# Designing a minibinder against a heavy-metal-associated domain

A phenylalanine sits on one strand of our target, a heavy-metal-associated domain-containing protein from Flavobacteriaceae, and both main contact helices of a 90-residue minibinder lean against it. The structures and binding effects here are all model predictions, so experiments might tell a different story.

Target sequence: MKAIAKIGNLISNNDKLMILRNLGRIMDIRVIDLEVDTGKLIFLYYSPIALEQVKQELWRIGYPIRHFKFLSTLCPNLQDDSSTETAFA

Starting binder: NDDEENELFFKKFFKYYTKSDNKFIRKMAKKLKKAYEKLKDNEDKNFELHLAANYIMEYYKIVSGKKPADEEYVKLIEKRADEKLKKLLQ

Structure prediction before any mutation:
Amino acid sequence: MKAIAKIGNLISNNDKLMILRNLGRIMDIRVIDLEVDTGKLIFLYYSPIALEQVKQELWRIGYPIRHFKFLSTLCPNLQDDSSTETAFA
Amino acid sequence: NDDEENELFFKKFFKYYTKSDNKFIRKMAKKLKKAYEKLKDNEDKNFELHLAANYIMEYYKIVSGKKPADEEYVKLIEKRADEKLKKLLQ
Repeated sequence: MKAIAKIGNLISNNDKLMILRNLGRIMDIRVIDLEVDTGKLIFLYYSPIALEQVKQELWRIGYPIRHFKFLSTLCPNLQDDSSTETAFA
Repeated sequence: NDDEENELFFKKFFKYYTKSDNKFIRKMAKKLKKAYEKLKDNEDKNFELHLAANYIMEYYKIVSGKKPADEEYVKLIEKRADEKLKKLLQ
């Protein structure tokens, strides 16, 4: 699954490095991007336990999730032509 | 639009999982639907709603044979799904 989280207190490259270092210890995630300018973390997670660990770790190190959504894989093709194998498998 | 994408996700989720042949999935998905209808406009609950959905989907992946898991992990996923839904419905 692919997700986007709006991260509080992310204002510098030092914040970005601290976040990336600590998230690198979590199994079953892959960070795609962390944008300082927008405060957005984009990542893949392979279990709900990993998703929960991301929230807990960010809270612990002082960079709480302020907003969360799934990054939809719903492109126009999936919504119109949709294969049923996508967001639920 | 983020809100439209979230709404579409849960619409598809409930359409698929509330009609599952698996009794546990059906039960949990129906509970999540109740919680979603109550909480969908509460931004503070958005993460927990998605987390509960993810526990149900994890269980589905295991029982459908798409993800290997030992018995201990299956029991953990069941327990967490139930706990998350109990909290959401309080």

That phenylalanine is target F70. At the start, the binder's helix 1 touches it and reaches F88 in the target's tail. Binder helix 3 spans F70, its neighbors Y45 and F68, and the target helix bearing P48, L51, E52 and K55, while binder helix 4 adds salt bridges to target E52. Each candidate applies mutations, chosen by a script, to the incumbent, the best design so far.

1. Carrying K12F, the binder forms a predicted interaction with the target that roughly matches the incumbent's. In helix 1, the lysine lies against target F88, whereas the phenylalanine meets target L74. One nonpolar contact replaces another, apparently an even trade, and the starting design stays.

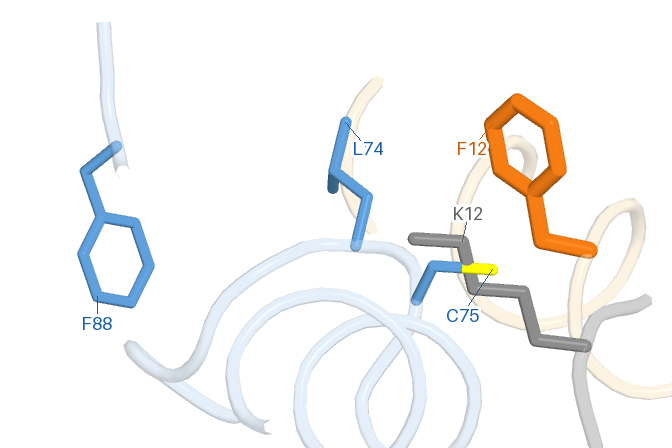
K12F near target L74, C75 and F88, with the old side chain in gray, the new one in orange and target residues in blue. The close-ups each come from a single predicted structure, whose polar contacts are dashed; a bond that most other predictions lack is treated as absent in the text.

2. In the K12S+Y60H+V74L variant, the modelled bond with the target is stronger than in the incumbent. The binder shifts, and helix 1 residues 12, 13 and 17 let go of target F88. The small, polar S12 hydrogen-bonds to the backbone of target C75 and touches target L78. In helix 3, position 60 goes from grazing target F88 to grazing N77, while position 74 in helix 4 has no lasting contact either way. The serine is a plausible contributor, but the three mutations share the credit and all carry forward.

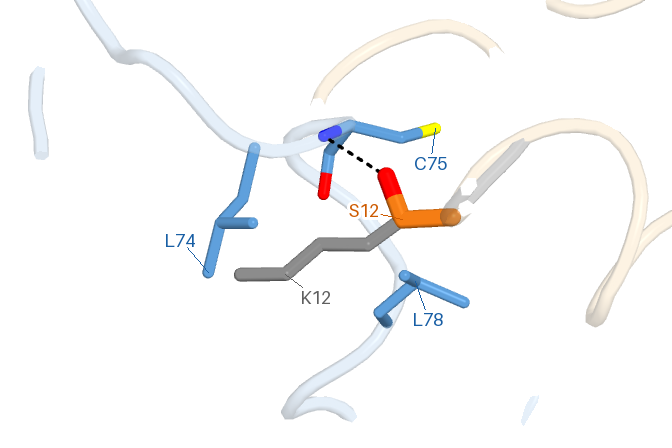
K12S beside target L74, C75 and L78, with the old binder laid onto the new pose.

3. Judged against the incumbent, S64T confers essentially no change in predicted binding. Neither serine nor threonine holds a steady target contact from this spot in helix 3, so the extra methyl group probably has nothing to work with. S64 stays.

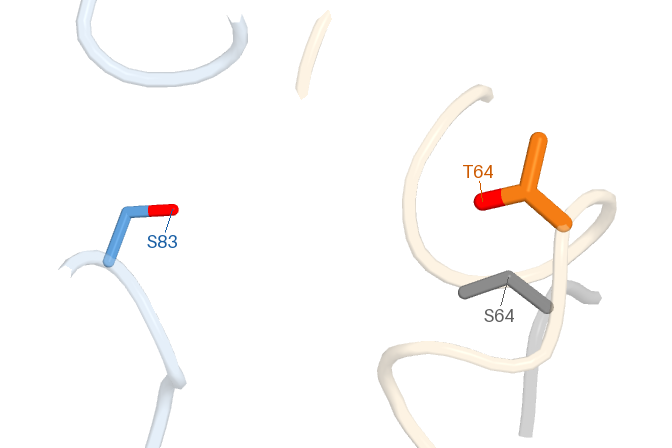
S64T shown with target S83.

4. Carrying D21K, the binder is expected to grip the target about as well as the incumbent does. The loop aspartate has no steady partner, while the lysine rests against target D81 and adds a hydrogen bond involving the backbone. Positive charge looks suitable beside this acidic stretch, but binder Y55 also loses touch with target I49, perhaps offsetting any gain. D21 stays.

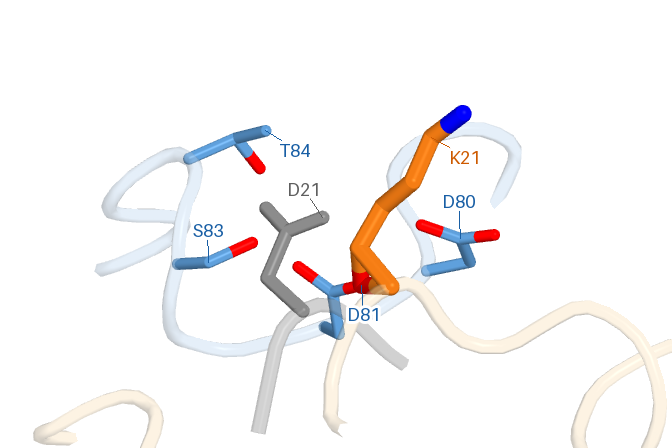
D21K near target D80, D81, S83 and T84.

5. In the K66N variant, the computed bond is about as strong as in the incumbent. The neutral asparagine gives up this binder loop's salt bridge to target D81, while binder F9, F13 and M57 gain contact with target L78. Either the bridge is worth little or the new packing compensates. K66 stays.

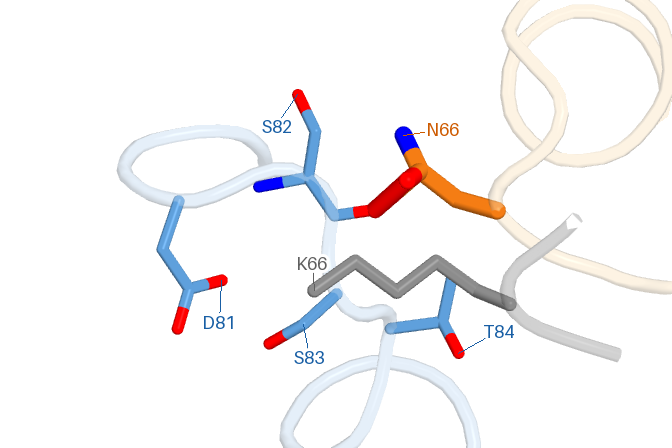
K66N near target D81, S82, S83 and T84.

6. Judged against the incumbent, F9W+F47R+K66I confers greatly diminished predicted binding. The model cannot place this binder reliably, so only the old contacts are known. Binder F9 touches target F70 and shares a backbone hydrogen bond with T73, and binder K66 pairs with target D81. Binder F47, in helix 3, nestles among target L51, K55, I65 and F68. Putting a charged arginine into that largely greasy patch, beside a lysine, is a likely culprit, though it is not tested alone. The candidate is dropped.

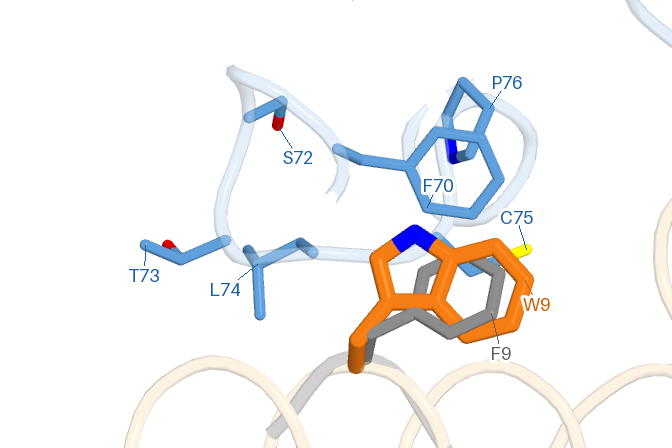
F9W by target F70 and S72 through P76, with the variant laid onto the earlier design's pose.

7. Carrying F9W alone, the binder forms a stronger predicted interaction than the incumbent. The tryptophan keeps the phenylalanine's contact with target F70 and its backbone bond to T73, and spreads over target M1, T73, L74, C75 and P76. Nearby, binder N6 engages target F68 and K69, and binder S12 meets target L74, although binder Y55 leaves target I49. The broad ring seems to suit this loop, which points to the other mutations, or the combination, as the trouble in candidate 6. F9W joins the incumbent.

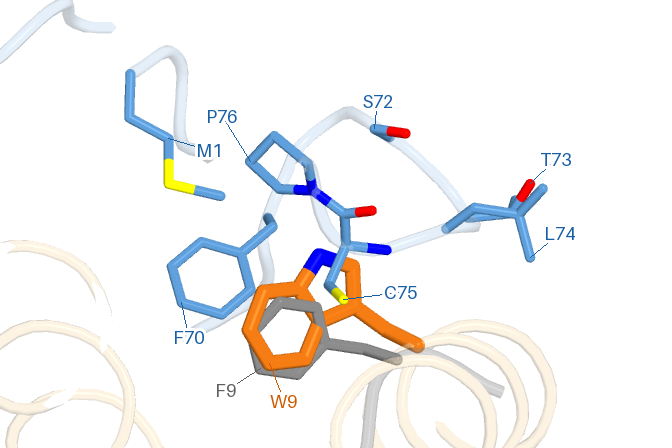
F9W against target M1, F70 and S72 through P76.

8. In the N54A variant, the modelled bond is stronger than in the incumbent. The asparagine, in the middle of helix 3, hydrogen-bonds to target Y45 and touches Y45, L51 and F70. Alanine touches only Y45, but its neighbors gain: binder H50 reaches target K69, Y55 regains target I49, and M57 meets target F70. Removing a polar group from nonpolar surroundings may let the helix settle more snugly, outweighing the lost hydrogen bond. N54A carries forward.

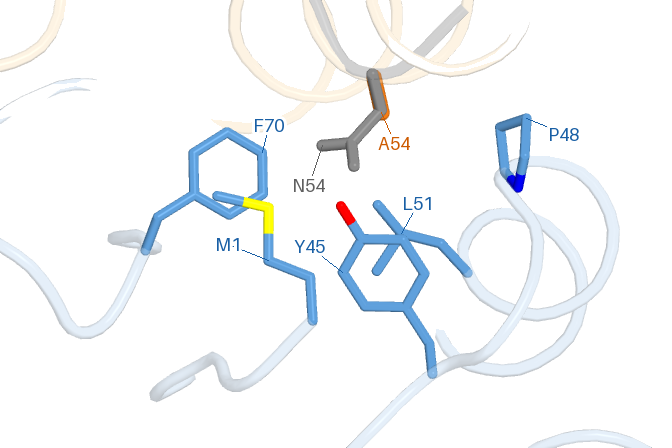
N54A among target M1, Y45, P48, L51 and F70.

9. Judged against the incumbent, D3T+E58L+L76N confers diminished predicted binding. Binder positions 3 in helix 1 and 76 in helix 4 lose their faint contacts with target H67 and I49, respectively. In helix 3, leucine touches target P48 just as glutamate does. Binder R80 picks up target I49, but binder K67 loses its hydrogen bond to the backbone of target Y46. That loss may matter, yet no single mutation can be blamed, and none is kept.

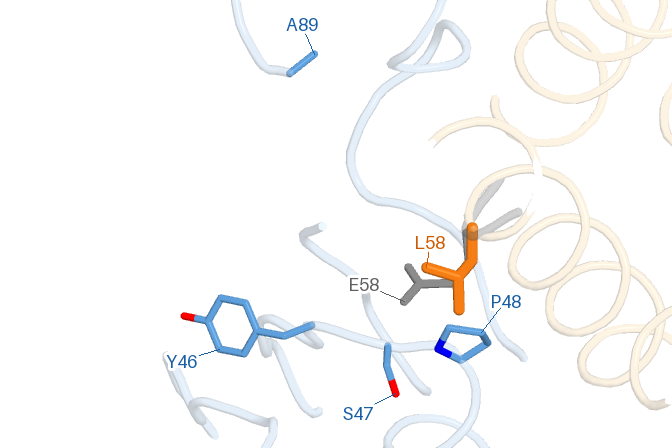
E58L near target Y46, S47, P48 and A89.

10. Carrying D3Y+S12F+L51Y, the binder forms a far weaker predicted interaction than the incumbent. Y3 makes fuller contact with target H67, but F12 keeps only target L74, losing serine's bond to the C75 backbone. Binder E5 and W9 also lose their links to target T73, and W9 leaves P76. In helix 3, binder L51 fits against target P48, L51 and E52, whereas tyrosine retains only E52. Since phenylalanine at 12 is tolerated in candidate 1, albeit in the earlier pose, suspicion leans toward an oversized Y51. All three are discarded.

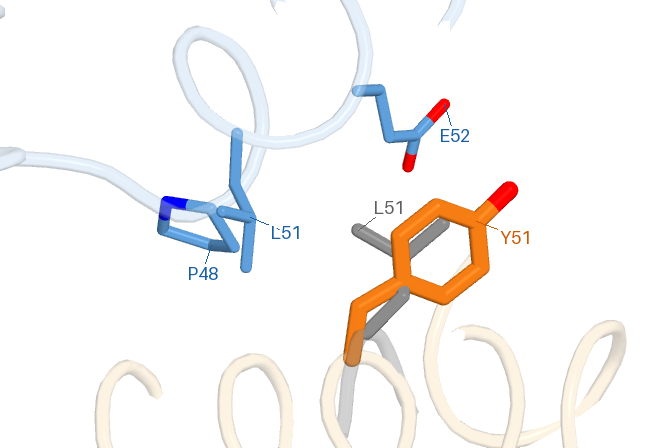
Binder L51Y facing target P48, L51 and E52.

11. In the W9F variant, the computed bond is about as strong as in the incumbent. Phenylalanine now keeps all of tryptophan's partners except target P76, while binder L8, Y17 and L76 gain target T73, C75 and I49, respectively. This tempers candidate 7: with A54 present, the smaller ring appears to serve about equally well. W9 stays.

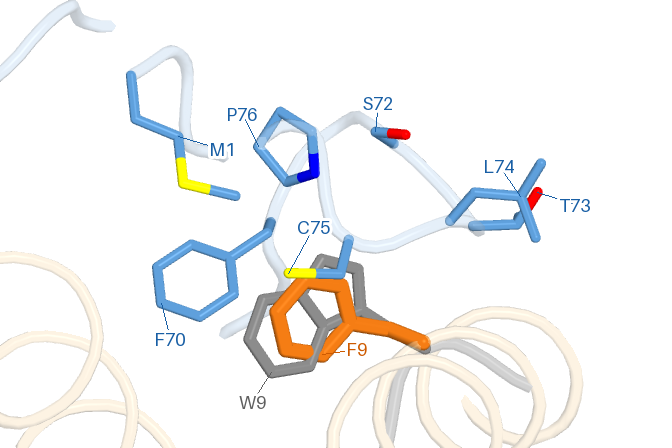
W9F against target M1, F70 and S72 through P76.

12. Judged against the incumbent, E58N confers no real change in predicted binding. Both side chains lie against target P48, though binder L51 loses its own contact with that proline. The negative charge at 58 seems dispensable, so its removal alone is unlikely to explain candidate 9. E58 stays.

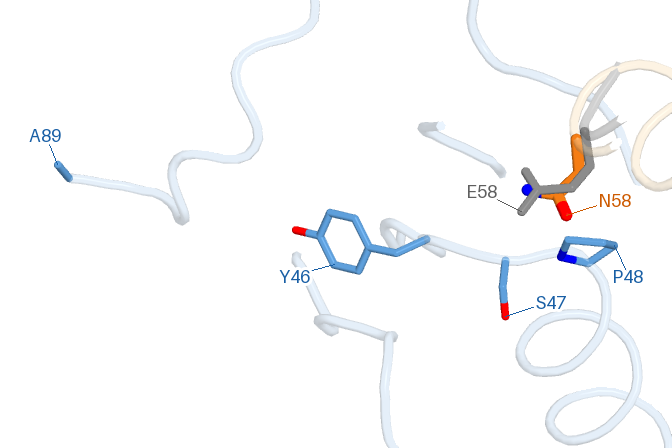
E58N near target Y46, S47, P48 and A89.

13. Carrying N46I+A54I+Y55M, all in helix 3, the binder forms a far weaker modelled interaction than the incumbent. Isoleucine at 46 cannot make asparagine's hydrogen bond to the backbone of target F68. M55 keeps target P48 but loses tyrosine's contact with I49 and hydrogen bond to E52. I54 adds target P48 and F70 to Y45, yet binder H50 and M57 lose the contacts gained with alanine, and S12 leaves target L74. New contacts from binder M57 to target P76 and binder R80 to target I49 evidently fall short. Crowding and lost hydrogen bonds could both contribute, and the incumbent stands.

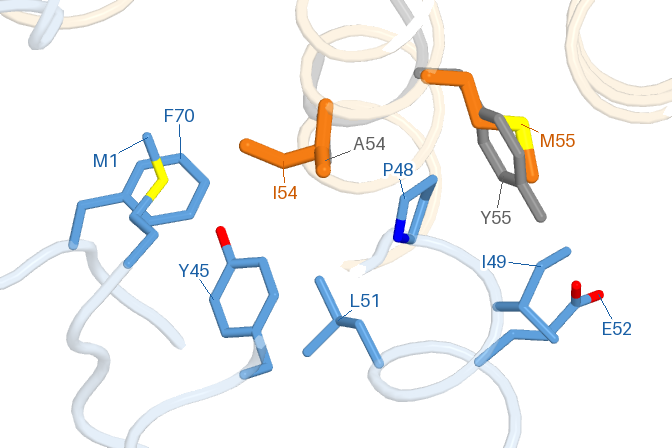
A54I and Y55M near target M1, Y45, P48, I49, L51, E52 and F70.

14. In the Y17W variant, the predicted bond is about as strong as in the incumbent. The helix 1 tyrosine touches and hydrogen-bonds to target N77, while tryptophan leans on P76 instead. Binder E5 and W9 lose their hold on target T73, backbone bond included. The contacts do not explain why this costs so little. Y17 stays.

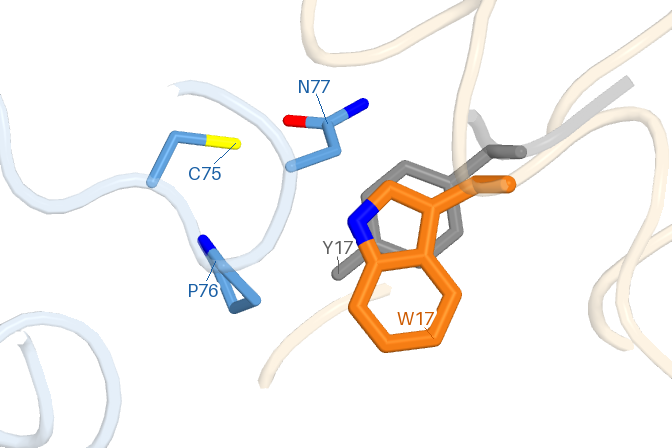
Y17W beside target C75, P76 and N77.

15. Judged against the incumbent, F13Y leaves computed binding essentially unchanged. Either ring in helix 1 rests on target C75, and the added hydroxyl finds no partner. Binder S12 loses its hydrogen bond to the C75 backbone, suggesting that this bond is not essential. F13 stays.

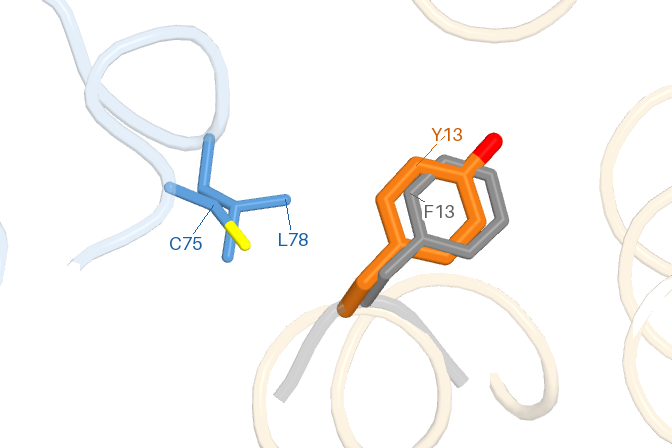
F13Y beside target C75 and L78.

16. Carrying R80H, the binder forms a predicted interaction that about matches the incumbent's. The helix 4 arginine makes a salt bridge with target E52, whereas the shorter histidine only brushes target I49. Binder L76 gains I49 too, and binder E5 leaves target T73. Binder K84 also pairs with E52 in the incumbent, which may make the arginine redundant. R80 stays.

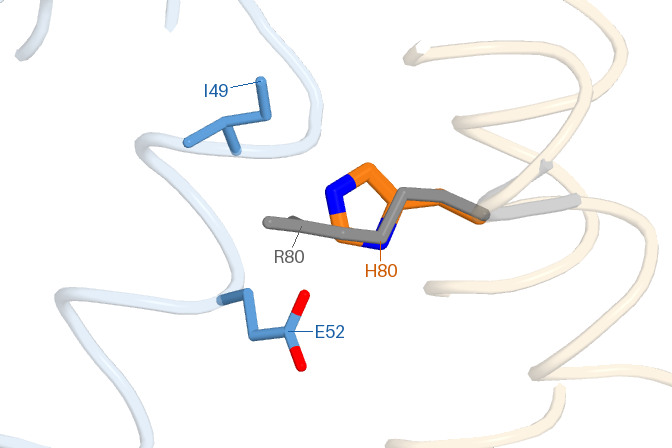
R80H near target I49 and E52.

The best design overall is candidate 8, carrying F9W+K12S+N54A+Y60H+V74L. It is predicted to bind far better than the starting design, with a confidently modelled interface.

Final binder: NDDEENELWFKSFFKYYTKSDNKFIRKMAKKLKKAYEKLKDNEDKNFELHLAAAYIMEYHKIVSGKKPADEEYLKLIEKRADEKLKKLLQ

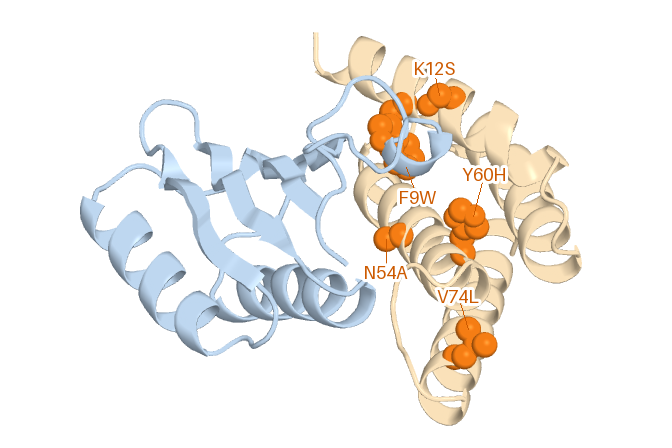
The final complex, with the target in pale blue, the binder in pale orange and side chains that differ from the start as orange spheres.

So what does this target want? The predictions favor an aromatic ring at binder position 9, covering target F70 and the T73–C75 loop. Tryptophan helps when introduced, though phenylalanine does about as well in the final setting. At binder position 54, facing target Y45, they favor a small, nonpolar alanine over asparagine. Serine suits position 12, although its benefit is never separated from Y60H and V74L.

Along helix 3, the predictions favor keeping F47 in the greasy patch by target F68, leucine at 51 against the target helix, and the hydrogen-bonding N46 and Y55. The changes to avoid are charge at 47, extra bulk at 51 or 54, and loss of the polar groups at 46 and 55, with the caveat that each appears only alongside other mutations. Binder positions 13, 17, 21, 58, 64, 66 and 80 each tolerate a substitution, and the salt bridges from 66 and 80 can each go with little predicted cost. Above all, the models favor a close fit around target Y45, F68 and F70.